The target is a DUF4115 domain-containing protein from Burkholderiaceae.

Target sequence: RAGVSAAAPAQPASVAVAAGQSMVELKVKQDSWFSVRDKSGKELFSGLVRGGEAKQVAGDGPFKVTIGNKAGLDTVAFDGKPVDPAKYSAARGNVARFTLP

Starting antibody Fv, numbered sequentially along each chain: VH: EVQLVESGAEVKKPGSSVKVSCKASGGTSGLRRDTWVRQAPGQGLEWVGGFLLNVDLANYAQKFQGRVTITADESTSTAYMELTSLTSEDTAVYYCARYVSSDDIREYPWGQGTLVTVSS VL: DIQLTQSPSSLSASVGDRVTITCQASQDISKYLNWYQQKPGKAPNLLIYDASKLQTGVPSRFRGSGSGTDFTFTISSLQPEDIATYYCQQDNMKPSTFGQGTRLEIK

Predicted structure:
Amino acid sequence: RAGVSAAAPAQPASVAVAAGQSMVELKVKQDSWFSVRDKSGKELFSGLVRGGEAKQVAGDGPFKVTIGNKAGLDTVAFDGKPVDPAKYSAARGNVARFTLP
Amino acid sequence: EVQLVESGAEVKKPGSSVKVSCKASGGTSGLRRDTWVRQAPGQGLEWVGGFLLNVDLANYAQKFQGRVTITADESTSTAYMELTSLTSEDTAVYYCARYVSSDDIREYPWGQGTLVTVSS
Amino acid sequence: DIQLTQSPSSLSASVGDRVTITCQASQDISKYLNWYQQKPGKAPNLLIYDASKLQTGVPSRFRGSGSGTDFTFTISSLQPEDIATYYCQQDNMKPSTFGQGTRLEIK
């Protein structure tokens, strides 16, 4: 990524991921609710991600994910790789609920 | 600008229930979170619970789990908090608060507080 | 649950003084800490959200900083109307929690 360094990402440092855990990242263009539950059903995060920002959540997958403003969504990533939009774009309405991986 | 108006003060007996309402004067449409916070006389703020309307997600503080229900009526822009099995330790001012966002406008209005007194 | 410990529990200061209040979280809460002002007989009022962002209409003498577990709230030049109790609140994990409060008085 030599040429990409001139367009360095504006996002903050990533969350530390423990060995054997996974990470989900949500980037939004508009404020959105974001909720992530781990494999045991424990809520790892539930709250607001402000437009223009990102939120990273680490834990024991698979994750149950809720995104409260789908229209304001920029990207969703799992372990650093973009999630297939089919996971969340097919649902009607402005709320997406899906599992990762 | 959104303003929240809560229902009037209440005096309750131990073992009864109370339901406090919180109505917004205007605004709505975008993201909305309803929050309930209480304050016993001379004490600090205590989070009771919250409700993320857009995703139908409620969370309650553990000490209230099973006794509190937070609901909303979108058509009247009203939030409710019902607390059951009251004891004297539930005597407090109960505040409603909201996060309301629409495009670039974010507001964090608070109600004036509702005094609930629990005495035999 | 995440505990927030404010320091000091109370303080007195003179008009014009710089006032500093700290809030320490029992776990990493990233930047998701808010500061509220509550005047006697009134509802709390949000001053600062996300550790350092000033809410609309709040005077610029109020400032917040920090991330992780250690957060600071500062009033650069204390005014008579700043007599209040100040609370930190974390909103990173549910249940949300408040610090125990810091009562600020004018000498």

All structures and binding effects described here are computed, not measured.

The first candidate carries heavy-chain S102T and is predicted to bind more strongly than the starting design, the initial reference. Neither serine nor threonine holds a steady target contact at this CDR-H3 position, but neighbouring heavy-chain Ser101 gains a hydrogen bond to target Asp31. The branched threonine may help indirectly, by restricting the shape of the loop. This candidate becomes the reference.

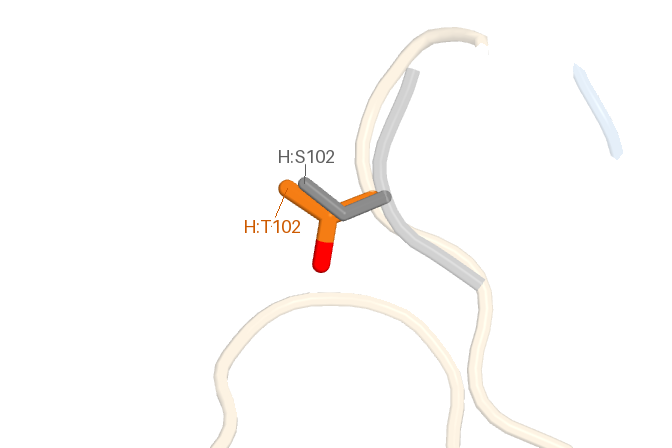
Heavy-chain S102T, with the old side chain gray and the new one orange; target residues, blue in close-ups, are too distant to be drawn here. Here and below, any dashes link polar atoms that lie close in one sampled model; a bond that most other predictions lack is treated as absent in the text.

The light-chain D50N candidate loses predicted affinity. In CDR-L2, Asp50 rests against target Arg50 and forms a salt bridge with it, while lying near the like-charged target Glu53. Neutral asparagine only grazes these two residues, and the bond from heavy-chain Ser101 to target Asp31 also goes. The salt bridge seems to outweigh any repulsion, and aspartate stays.

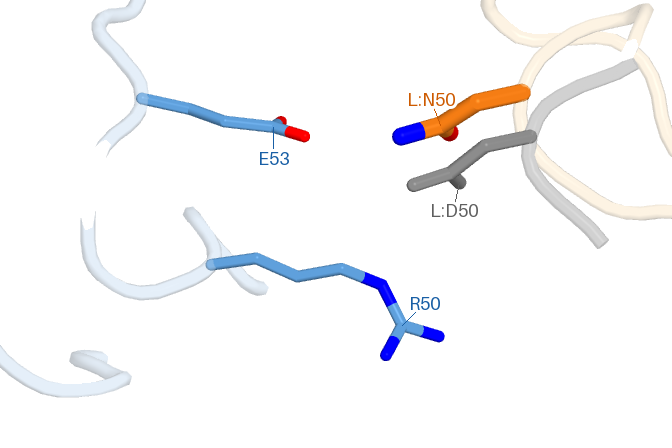
Light-chain D50N with target Arg50 and Glu53.

The next change is heavy-chain R106L, and the computed verdict is strongly destabilizing for binding. Arg106 in CDR-H3 forms a salt bridge with target Asp31. With leucine there, the antibody cannot be placed reliably on the target, so the new contacts are unknown. Loss of the charge pair is a likely cause, and the reference is unchanged.

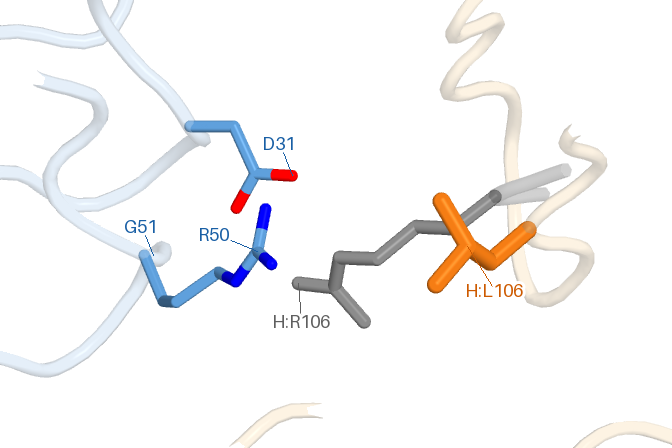
Heavy-chain R106L with target Asp31, Arg50 and Gly51.

Versus the reference, heavy-chain V55T is expected to be the weaker binder. Val55 in CDR-H2 nestles against target Trp33, Thr66 and Val95, and its backbone hydrogen-bonds to target Arg97. Threonine keeps only the backbone bond, and adjacent heavy-chain Asn54 loses its hold on Trp33, although some packing appears elsewhere. Since the two side chains are similar in shape, a hydroxyl probably suits this largely nonpolar patch less well than a methyl. Valine is retained.

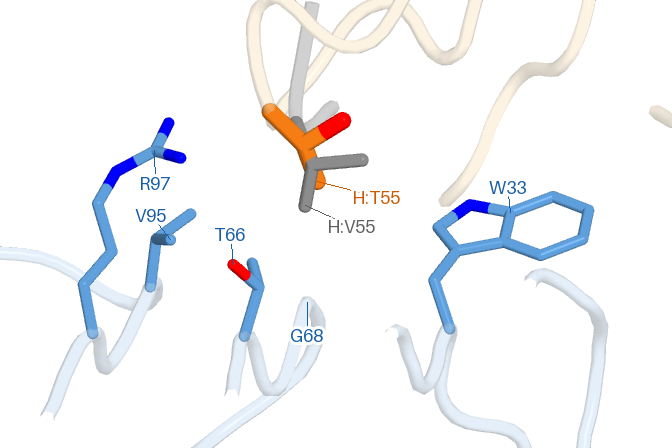
Heavy-chain V55T with target Trp33, Thr66, Val95 and Arg97.

The heavy-chain Y108F candidate loses affinity in the model. Tyr108 in CDR-H3 hydrogen-bonds to target Arg50, whereas phenylalanine, lacking the hydroxyl, makes no lasting contact. The bond between heavy-chain Asn59 and target Glu43 disappears too. The hydroxyl appears useful in this reference, and the substitution is dropped.

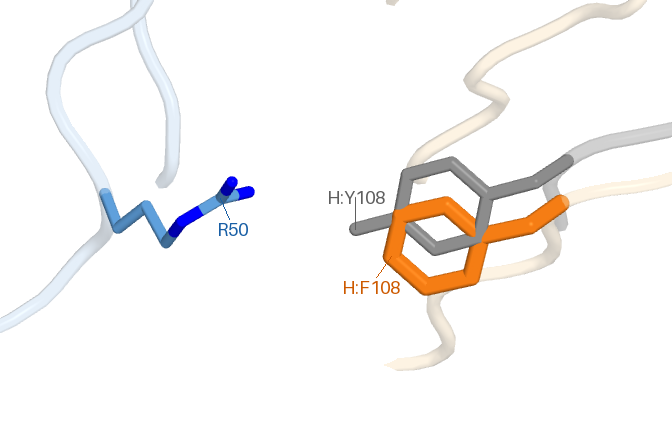
Heavy-chain Y108F with target Arg50.

For heavy-chain Y99F, the computed verdict is strongly stabilizing for binding. Tyr99 in CDR-H3 lies against target Trp33 and Leu48 and hydrogen-bonds to target Asp31. Phenylalanine gives up that bond but keeps both ring contacts. Meanwhile heavy-chain Ser101 and Asp104 close in on Asp31, and heavy-chain Arg106 settles against target Arg50. Removing the hydroxyl may let the loop fit more snugly around an aspartate that already has other polar partners. The reference is now heavy-chain Y99F/S102T.

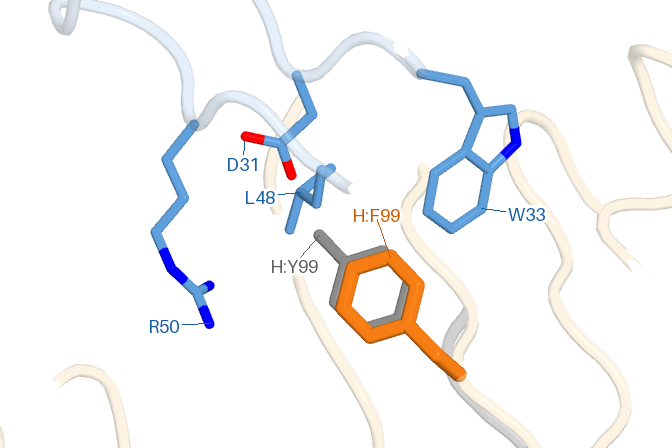
Heavy-chain Y99F with target Asp31, Trp33, Leu48 and Arg50.

Against this reference, heavy-chain D104Y is predicted to be the weaker binder. Asp104 in CDR-H3 touches target Gln30 and Asp31 and hydrogen-bonds to the Asp31 backbone, despite the nearby like charge. Tyrosine removes that repulsion but finds no stable contact, and packing against target Arg50 and Lys55 is lost elsewhere. A short polar side chain seems to fit this target loop better than a bulky ring, so Asp104 remains.

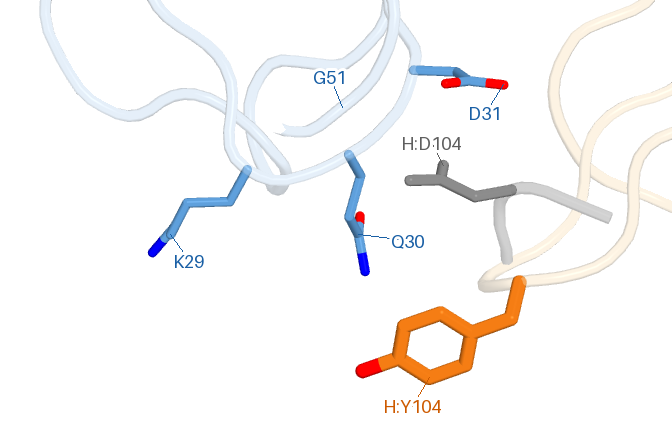
Heavy-chain D104Y with target Lys29, Gln30, Asp31 and Gly51.

The heavy-chain D103A candidate loses computed affinity. Aspartate and alanine alike only brush target Gln30 from this CDR-H3 position. The difference appears next door, where heavy-chain Asp104 loses its contact with Gln30 and its bond to the target Asp31 backbone. Asp103 may help position its neighbour, and it is kept.

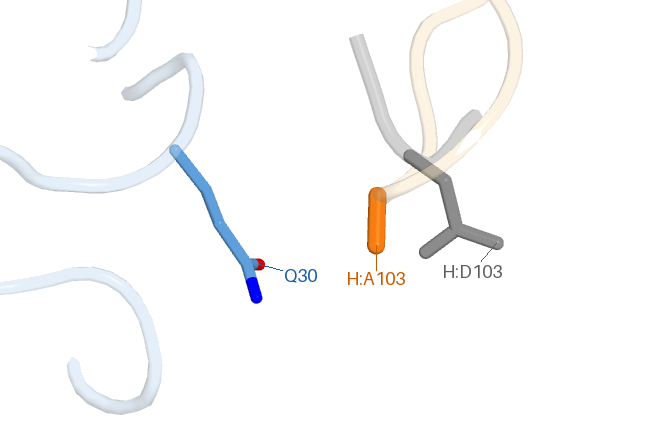
Heavy-chain D103A with target Gln30.

With heavy-chain L57M, the predicted verdict is roughly neutral for binding. Leu57 in CDR-H2 skims target Ser35, Arg37, Glu43 and Ser46, while the more flexible methionine makes firmer contact with Ser35. Packing against one small polar residue probably adds little, and the substitution is not carried forward.

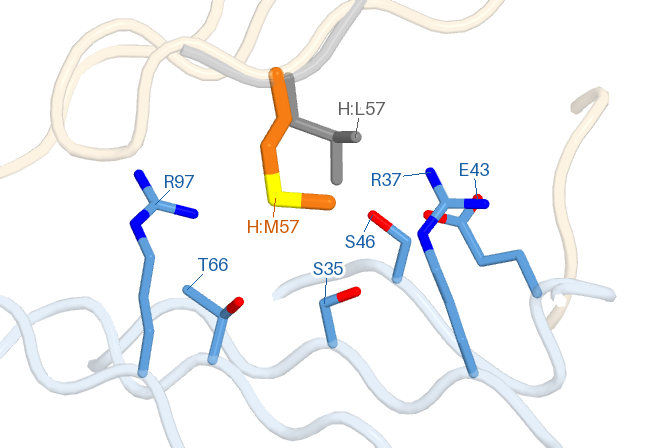
Heavy-chain L57M with nearby target residues, including Ser35, Arg37, Glu43 and Ser46.

Compared with the reference, heavy-chain R33A is expected to be the stronger binder. This CDR-H1 position touches target Trp33 as either arginine or alanine. With alanine, the backbone of heavy-chain Arg32 gains a hydrogen bond to Trp33, and light-chain Tyr32 meets target Arg50 and bonds to target Glu53. In exchange, heavy-chain Arg106 and Tyr108 lose their contacts with Arg50, which also separates two positive charges. The smaller side chain may allow the interface to settle more comfortably. The reference becomes heavy-chain R33A/Y99F/S102T.

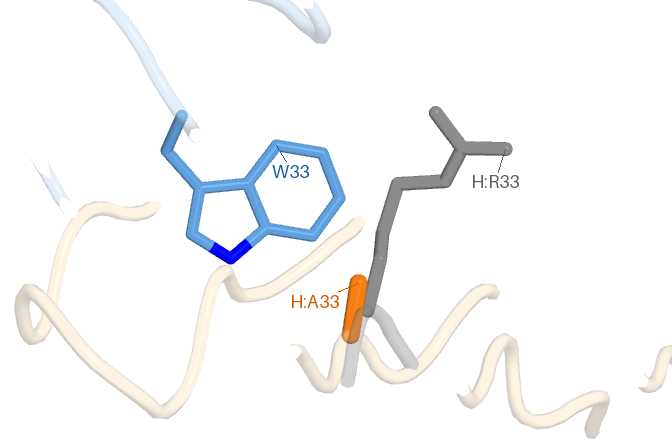
Heavy-chain R33A with target Trp33.

The heavy-chain F99L candidate is modelled as losing affinity. Phenylalanine spans target Trp33 and Leu48, but leucine reaches only Leu48. The newly gained contacts of heavy-chain Arg32 and light-chain Tyr32 vanish, and heavy-chain Arg106 again lies close to target Arg50. Taken with the tyrosine result, this suggests that the site prefers an aromatic ring without a hydroxyl. Phe99 stays.

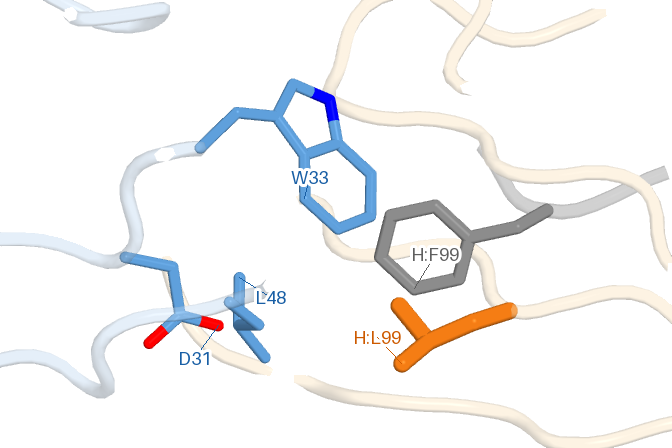
Heavy-chain F99L with target Asp31, Trp33 and Leu48.

The change to consider next is heavy-chain R32I, predicted to be strongly destabilizing for binding. Arg32 in CDR-H1 bonds to target Trp33 through its backbone, and the isoleucine candidate yields no trustworthy binding arrangement. A backbone contact alone does not explain such dependence on the side chain, though a branched residue might distort the loop. The reference keeps arginine.

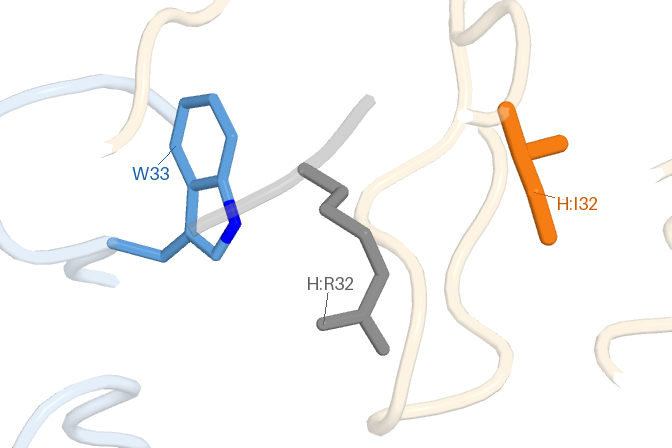
Heavy-chain R32I laid onto the reference pose, with target Trp33.

Versus the reference, heavy-chain R106D is predicted to be a far weaker binder. It replaces the CDR-H3 arginine that pairs with target Asp31 by a negative charge, and the position of the antibody becomes uncertain. Both neutral leucine and acidic aspartate fare badly here, which points to a need for the positive partner. Arg106 is retained.

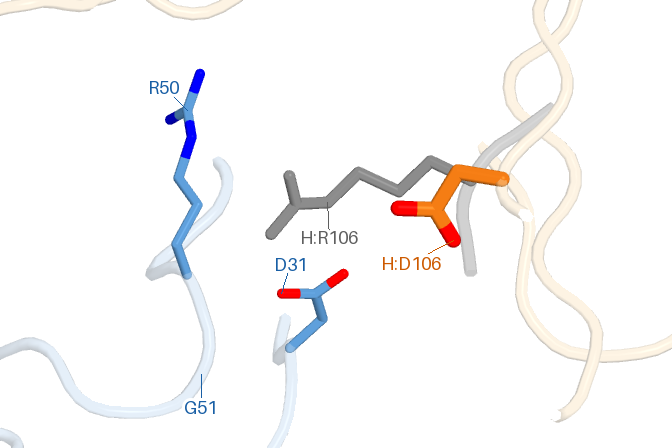
Heavy-chain R106D laid onto the reference pose, with target Asp31, Arg50 and Gly51.

The light-chain K31R candidate keeps about the same predicted affinity. Lysine and arginine each form a salt bridge from CDR-L1 to target Glu53, so the charge appears to matter more than the shape of the group carrying it. The reference continues with lysine.

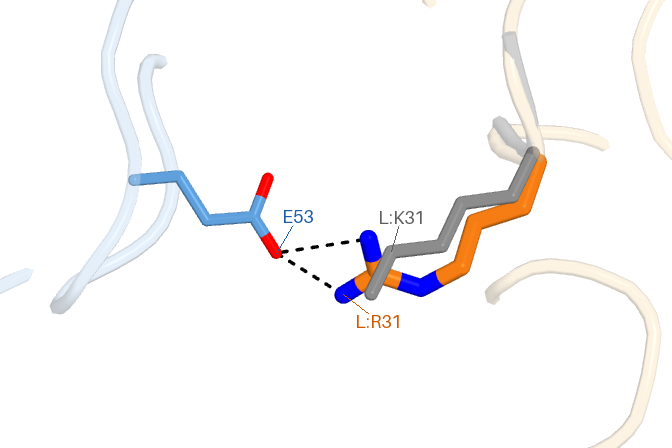
Light-chain K31R with target Glu53.

For heavy-chain L52F, the modelled verdict is strongly destabilizing for binding. Leu52 in CDR-H2 sits against target Trp33. Phenylalanine still touches it and also reaches target Ala6, but the antibody shifts. Hydrogen bonds break between heavy-chain Arg32 and target Trp33, heavy-chain Asn59 and target Ser46, and light-chain Asp91 and target Arg50. The ring is probably too large for this space, and leucine stays.

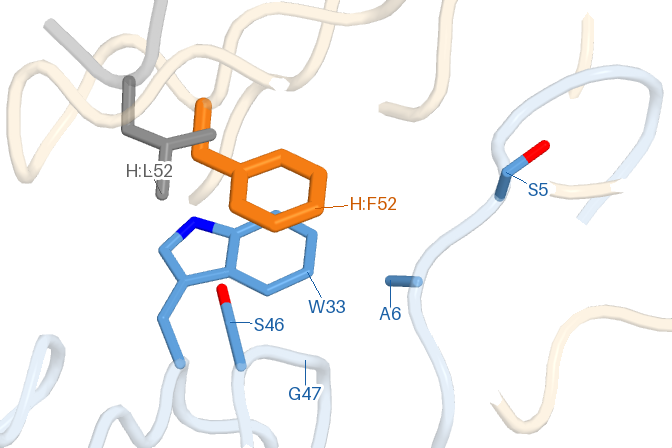
Heavy-chain L52F with target Ser5, Ala6, Trp33, Ser46 and Gly47.

The best design overall is heavy-chain R33A/Y99F/S102T with the light chain unchanged. It is predicted to bind far better than the starting design, and its interface is modelled with confidence.

Final sequence: VH: EVQLVESGAEVKKPGSSVKVSCKASGGTSGLRADTWVRQAPGQGLEWVGGFLLNVDLANYAQKFQGRVTITADESTSTAYMELTSLTSEDTAVYYCARFVSTDDIREYPWGQGTLVTVSS VL: DIQLTQSPSSLSASVGDRVTITCQASQDISKYLNWYQQKPGKAPNLLIYDASKLQTGVPSRFRGSGSGTDFTFTISSLQPEDIATYYCQQDNMKPSTFGQGTRLEIK

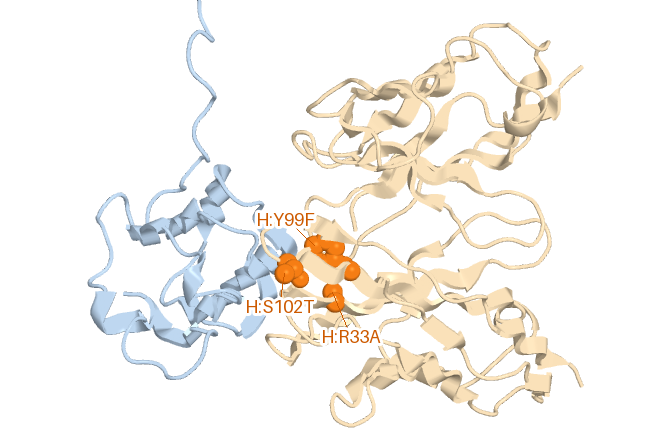
The whole final complex, with the target pale blue, the antibody pale orange and the heavy-chain R33A/Y99F/S102T side chains as orange spheres.

The predictions favor a close, largely nonpolar fit around target Trp33, supplied by heavy-chain Leu31, Ala33, Leu52, Val55 and Phe99, with hydrogen bonds from heavy-chain Asn54 and the Arg32 backbone. Among the heavy-chain residues compared, they prefer small alanine at 33, leucine at 52, nonpolar valine at 55 and a plain aromatic ring at 99.

Around that core, they favor complementary charges: heavy-chain Arg106 for target Asp31, light-chain Asp50 for target Arg50, and either lysine or arginine at light-chain 31 for target Glu53. They also favor heavy-chain Asp104 against the target's Gln30 and Asp31, along with heavy-chain Arg32, Thr102 and Asp103, whose side chains may act through loop shape. Heavy-chain Tyr108 is preferred to phenylalanine where compared, although its bond to Arg50 is absent from the final design. The predictions advise against breaking the salt bridges to Asp31 and Arg50 and, in the heavy chain, against adding a ring at 52 or 104, introducing a hydroxyl at 55 or 99, removing the ring at 99, or assuming that a loop residue with little direct contact is free to change.